Engineer: What is the target?

Analyst: A TrwC relaxase domain-containing protein from Pseudomonas, possibly just one domain of it. The site is a largely hydrophobic surface where helices meet strands.

Engineer: Here is the target sequence: MFNVTSIKGSNQYAAAGYYTAADDYYAKESPGEWQGIGAELLGLDGPIDQKELAKLFDGKLPNGELMPKPVNKETGQIVNRRMGLDLTFSAPKSVSMQALIAGDKDVVAAHDRAVTKAMEHVEKLAQTRRKEHGKSMLERTGNLIIGKFRHELSRAKDPQLHTHAVVVTACI

And the starting design, a 79-residue helical minibinder: RRRRRRRRRRRRRRALKALFRALIVLSQAIQVLRAMVTNPEMHDFFGNDGFEENAAEYLEAVRRFYREVERIFEAAERA

Structure prediction before any mutation:
């Protein structure tokens, strides 16, 4: 199963907390992981904490730059406060059971490789189209900043191996 | 002789596990490629015009991908 959800709202810290909160009941390690040329260029490395992600959701880059926010040209008001896009990769029940109940770490690794490869395709497409459409969408870029958060429980608390691949709104 | 049969069974089991892992990877890739062409949230975030102009290219990539999935499935049936 694969779902796409916009990350909206005004509370960057709470939104970041949703992704960084531990729920690694079975595997016991889920520290978050960066991906994308944008993350690499910004020197983002190691585990992803709530404060760091919240700053990115607020448009504050680790190099001190502030990402532009879209505004209504007539009112000067911010038109869209989308913090990012959540691409959720959920393993089928059979894969989740093999990974989490049977404890097959090679299946977890295969799931992680699948997410990584899928997000490489997403970045490649974004890079192809940046020059043509950047004017109509502030900070549409080919160099993505992606945070990946592997979780193990559905909202109903059933075993469900899934990864949120969070693309922050934004930039190179 | 017993060792040779046990080694062949272990190799076949390793091959089937590798196929299962490859199918996990292929399944996620197919879903993402489809979403990049068809999903409105993806279009809104990454830009509509780029995806529309490339739809034929992505459909052909998806067709090649499905042919590869079929090839892997047929090979697993012969194992």
């Amino acid at each position: 199963m694969f779902n796409v959800t916009s990350i909206k709202g005004s509370n960057q810290y709470a939104a970041a907390g949703y992704y960084t909160a531990a729920d690694d009941y079975y595997a016991k390690e889920s520290p978050g992981e960066w991906q994308g040329i944008g993350a690499e260029l910004l020197g983002l490395d190691g585990p992803i904490d709530q404060k760091e992600l919240a700053k990115l959701f607020d448009g504050k880059l680790p190099n001190g730059e502030l990402m532009p926010k879209p505004v209504n040209k007539e009112t000067g008001q911010i038109v869209n406060r989308r913090m990012g896009l959540d691409l959720t990769f959920s393993a089928p029940k059979s894969v989740s059971m093999q990974a989490l109940i049977a404890g097959d770490k090679d299946v977890v690794a295969a799931h992680d490789r699948a997410v990584t490869k899928a997000m490489e395709h997403v970045e490649k497409l974004a890079q192809t189209r940046r020059k043509e459409h950047g004017k109509s969408m502030l900070e549409r870029t080919g160099n993505l900043i992606i945070g990946k958060f592997r979780h193990e429980l559905s909202r109903a608390k059933d075993p469900q191996l899934h990864t949120h691949a969070v693309v922050v709104t934004a930039c190179i | 002789r017993r060792r040779r049969r046990r080694r062949r069974r272990r190799r076949r089991r390793r091959a089937l596990k590798a196929l299962f892992r490859a199918l996990i990877v292929l399944s996620q890739a197919i879903q993402v490629l489809r979403a990049m062409v068809t999903n409105p949230e993806m279009h809104d975030f990454f830009g509509n015009d780029g995806f529309e102009e490339n739809a034929a290219e992505y459909l052909e990539a998806v067709r090649r991908f499905y042919r590869e999935v079929e090839r892997i499935f047929e090979a697993a049936e012969r194992a």

What is the evidence?

Analyst: Every structure and outcome here comes from prediction, with nothing measured in an assay.

Engineer: Each swap is in the binder, judged against the parent sequence, meaning the best so far. What about E to R at position 53?

Analyst: Predicted stability is essentially unchanged, so the parent sequence stays. E53 lies near the target's E132, and R53 near its R129, apparently trading one like-charge pairing for another.

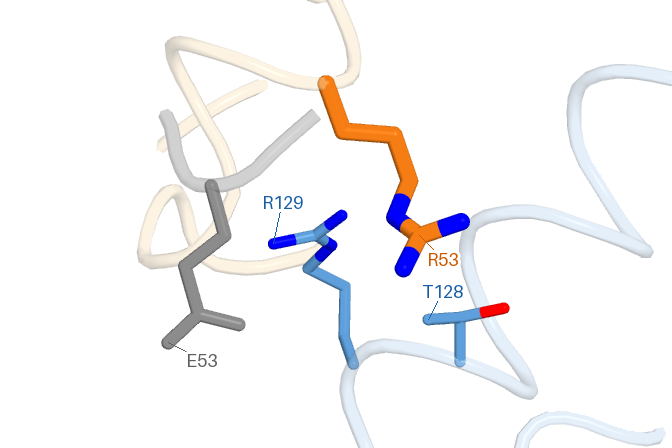
E to R at 53 near T128 and R129, with the old side chain overlaid in gray, the new one orange and target residues blue. The close-ups each come from a single predicted structure, whose polar contacts are dashed; the text goes by what most predictions agree on, which may be fewer bonds.

Engineer: F to D at 46, with D to K at 49?

Analyst: This is predicted to destabilize the complex severely. F46 sits against target L85, V122, A126 and L144, and D49 against H133. The variant has no reliable pose, but burying a charge in that greasy pocket is a likely cost.

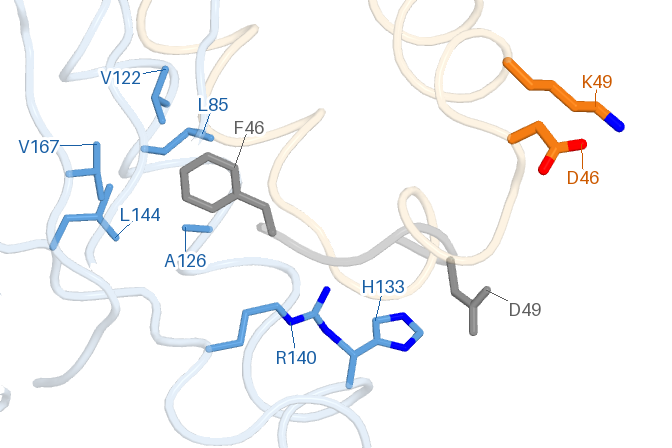
F to D at 46 and D to K at 49, overlaid on the parent's pose near L85, V122 and H133.

Engineer: M to F at 36, with G to A at 47?

Analyst: The prediction is about level, and neither is kept. F36 retains methionine's contact with target L125 and adds V122, while position 47 has no steady contact either way. Elsewhere, gains and a loss may offset each other.

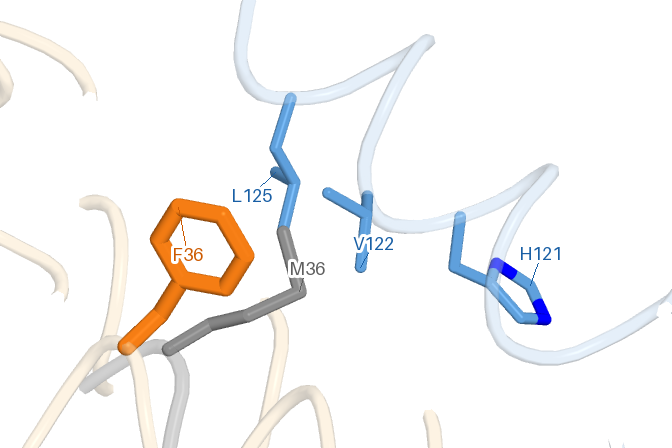
M to F at 36 beside H121, V122 and L125.

Engineer: E to A at 41, with D to E at 49?

Analyst: The pair is predicted to destabilize the complex. E41 touches target V4 and hydrogen-bonds to S6, a bond alanine's side chain cannot make. With the new pose uncertain, the longer acid at 49 could also be responsible.

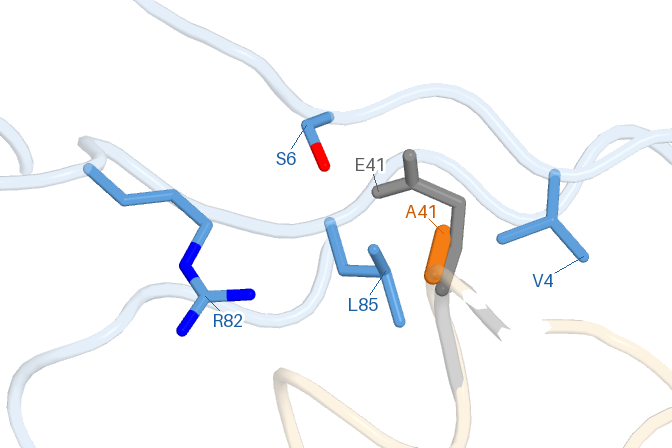
E to A at 41 near V4 and S6.

Engineer: M to Q at 36, with Y to M at 58?

Analyst: Predicted stability falls. Polar glutamine may suit target L125 less than methionine does. Y58 has no steady target contact but could support the binder's fold, and no dependable pose settles it.

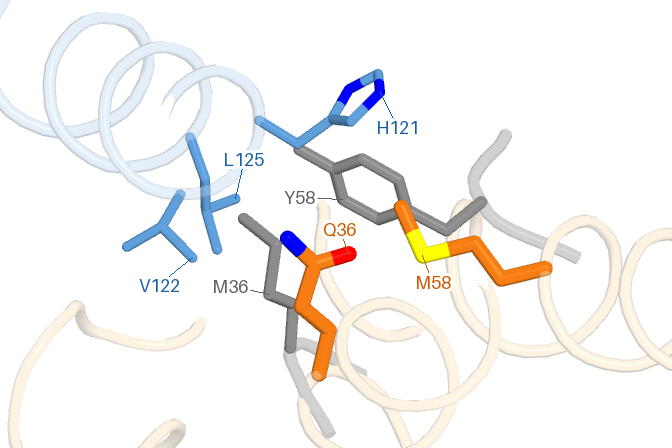
M to Q at 36 and Y to M at 58, with H121, V122 and L125.

Engineer: D to Y at 44, with G to E at 47?

Analyst: A large destabilization is predicted, leaving the pose unresolved. Tyrosine cannot replace D44's salt bridge to target R82, and losing glycine may strain the binder's loop, although alanine there is tolerated.

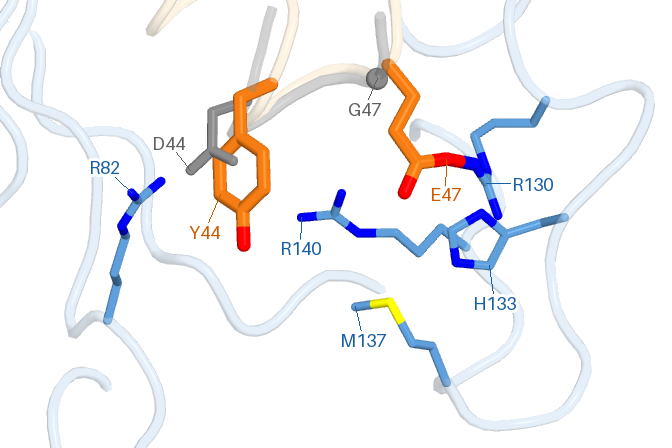
D to Y at 44 and G to E at 47 near R82, R130 and H133.

Engineer: F to D at 45, with F to R at 46?

Analyst: This variant is predicted to destabilize the complex greatly. F45, in the binder's second helix, rests on target R82, G84, L85, V167 and T169. No trustworthy pose emerges, probably because charges replace both neighboring rings on a mostly nonpolar surface.

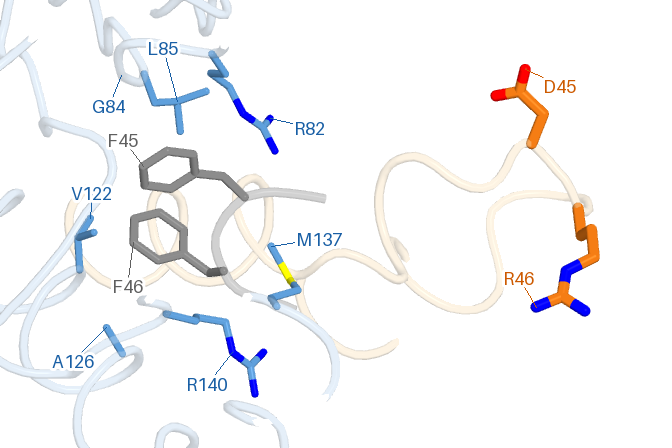
F to D at 45 and F to R at 46, overlaid on the parent's pose near R82, L85 and V122.

Engineer: V to A at 32, with M to A at 42?

Analyst: The modelled complex is less stable, and its arrangement unclear. V32 meets target F2, F89 and A118, while M42 covers V4 and L87. Alanines presumably leave gaps.

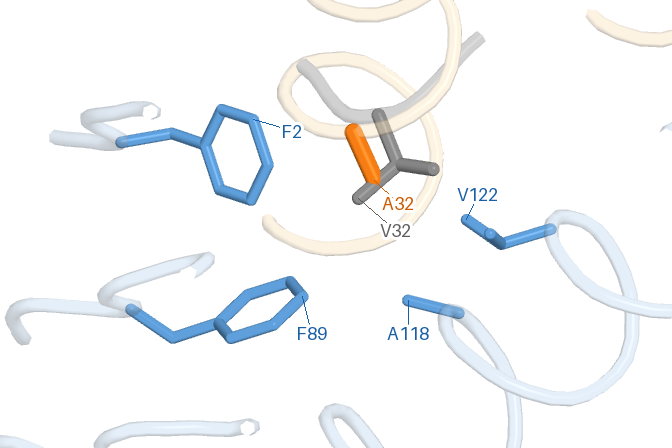
V to A at 32 among F2, F89, A118 and V122.

Engineer: A to G at 35, with M to A at 36?

Analyst: Together they are predicted to destabilize the complex. Both trim side chains that touch the target, at F2 and L125 respectively, and glycine may loosen the first helix. The new contacts are uncertain.

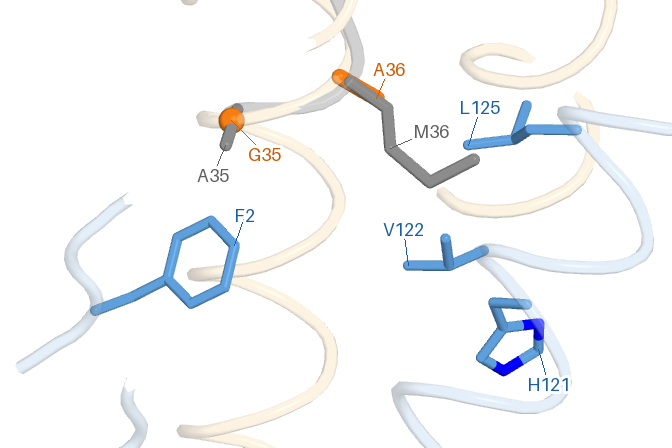
A to G at 35 and M to A at 36 near F2 and L125.

Engineer: F to R at 45, with Y to R at 58?

Analyst: Predicted stability drops sharply, with no convincing pose. Arginine at 45 would bring positive charge to target R82 and hydrophobic V167, though losing Y58 may contribute.

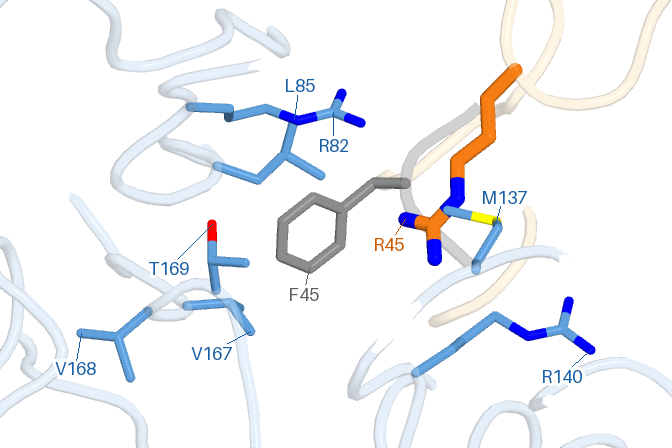
F to R at 45, overlaid on the parent's pose near R82, L85 and V167.

Engineer: F to Y at 46 alone?

Analyst: That is predicted to destabilize the complex. Only a hydroxyl is added, suggesting that the pocket by target V122 and L144 lacks room or a polar partner for it. The pose is too uncertain to say which.

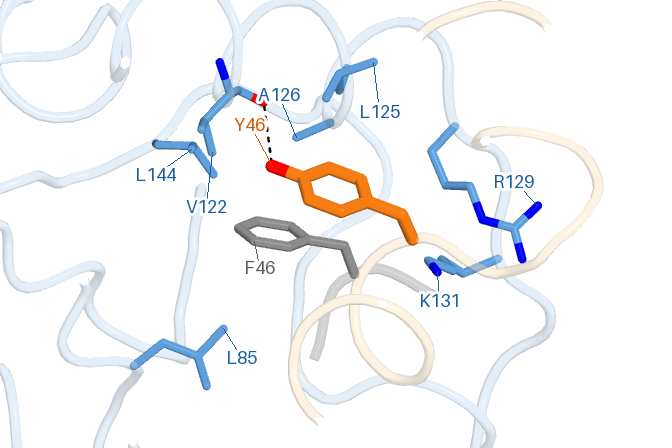
F to Y at 46 near L85, V122 and L144.

Engineer: F to A at 20, with E to A at 41?

Analyst: The prediction is a less stable complex, without a firm pose. The swaps remove the ring covering target V95 and V107 and the side chain bonding to S6. Either loss could matter.

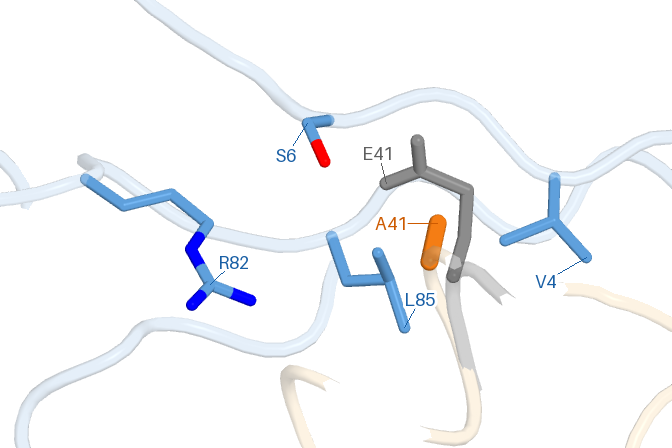
E to A at 41 with V4, S6, R82 and L85.

Engineer: E to D at 41, with F to Y at 45?

Analyst: These are predicted to destabilize the complex heavily, so the starting design is still the parent sequence. Shorter aspartate may miss target S6, and the hydroxyl may fit poorly near L85 and V167. Lacking a reliable pose, both remain inferences.

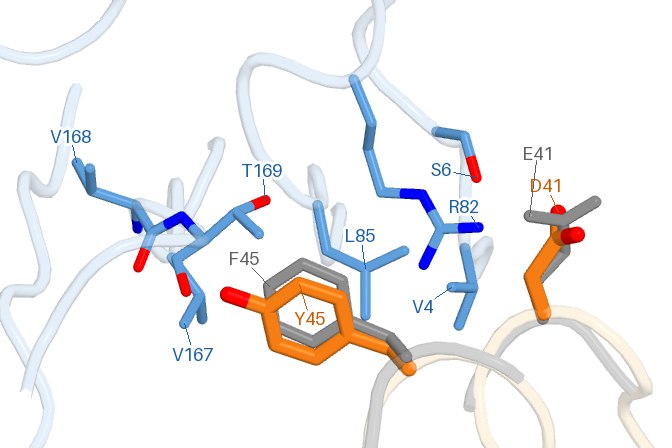
E to D at 41 and F to Y at 45 near S6, L85 and V167.

Engineer: Q to Y at 28?

Analyst: It is predicted to stabilize the complex greatly, and becomes the parent sequence. Q28, in the first helix, touches target F89 and A114. Tyrosine keeps both, reaches H111 and V115, and hydrogen-bonds to H111. The ring seems to fill spare hydrophobic space while its hydroxyl finds a partner.

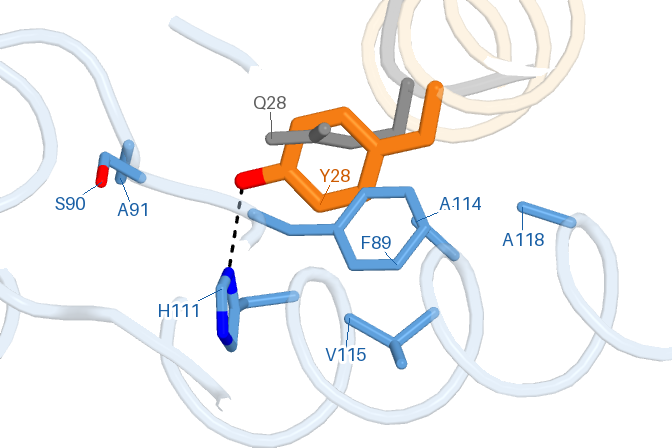
Q to Y at 28 among F89, H111, A114 and V115.

Engineer: A to D at 29, with F to I at 46?

Analyst: The variant is predicted to destabilize the complex and is dropped. D29 gains a hydrogen bond to target H121, which alanine only grazes. But I46 meets L125 and A126, giving up phenylalanine's reach to V122, L144 and V167. That loss plausibly outweighs the bond.

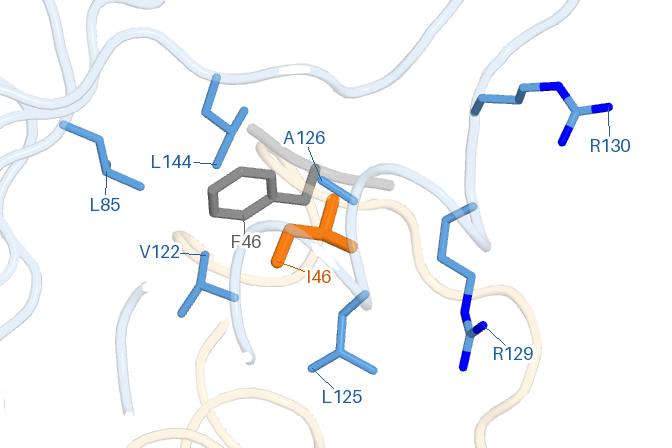
F to I at 46 near V122, L125, A126 and L144.

Engineer: I to L at 24, with V to R at 25?

Analyst: This pair is predicted to stabilize the complex, and both carry forward. L24 keeps target A110, H111 and A114, while R25 keeps A114 and K117 despite nearing positive R113. Binder E57 gains a salt bridge to target K124. Both new residues favor helices, which may help, but neither is tested alone.

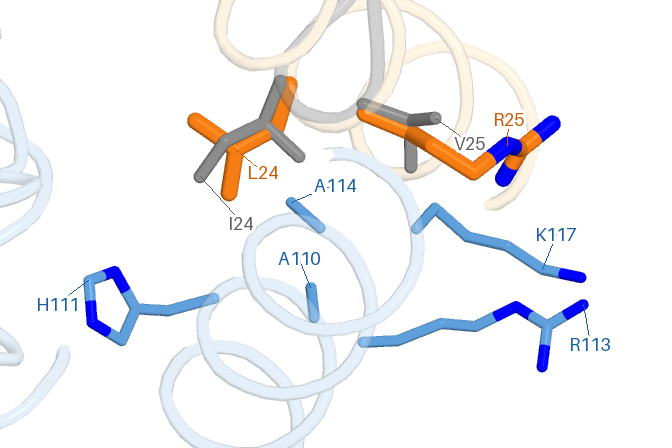
I to L at 24 and V to R at 25 near A110, R113, A114 and K117.

Engineer: R to G at 1, with K to R at 17?

Analyst: Predicted stability rises, and both join the parent sequence. K17 just brushes target D106, and neither new residue has a steady contact. Binder F45 picks up target L138, but the contacts do not really explain the gain.

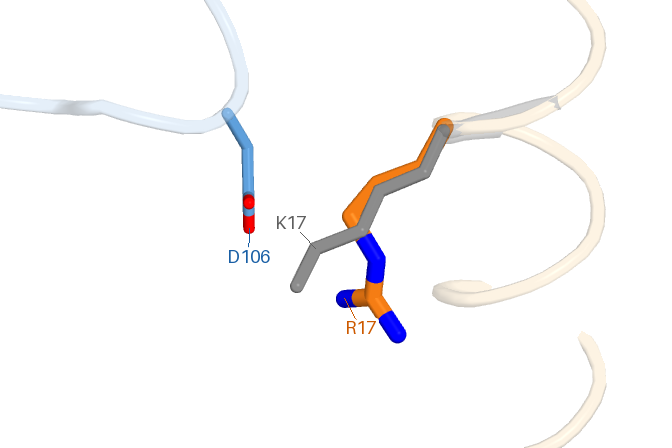
K to R at 17 near D106.

Engineer: Which design is best overall?

Analyst: That last variant, carrying G1, R17, L24, R25 and Y28. Its modelled interface is confident, and it is predicted to form a far more stable complex than the starting design: GRRRRRRRRRRRRRALRALFRALLRLSYAIQVLRAMVTNPEMHDFFGNDGFEENAAEYLEAVRRFYREVERIFEAAERA

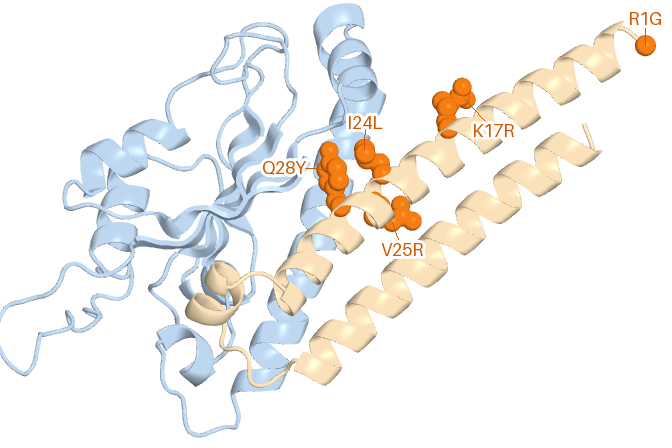
The final complex, with the target pale blue, the binder pale orange and changed side chains as orange spheres.

Engineer: So what does this target want from a binder?

Analyst: The predictions favor a hydrophobic face along the first helix: F20 and L24 around target A110, V32 against F2 and F89, and methionine or phenylalanine at 36 against L125. The clearest single gain is tyrosine at 28, whose ring fills the space by target F89 and V115 and which, in the final model, hydrogen-bonds to H111 and the backbone of A91.

In the second helix, they favor phenylalanine at 45 and 46, over target L85, V122, L144 and V167, with M42 alongside. At the rim, binder D44 and E57 pair with target R82 and K124. Glutamate at 41 is worth keeping, though the evidence comes only from paired swaps and its S6 bond is absent from the final model.

They disfavor charges or hydroxyls at 45 and 46, and shrinking the hydrophobic contacts to alanine. Tyrosine seems to pay only where it has both room and a hydrogen-bond partner.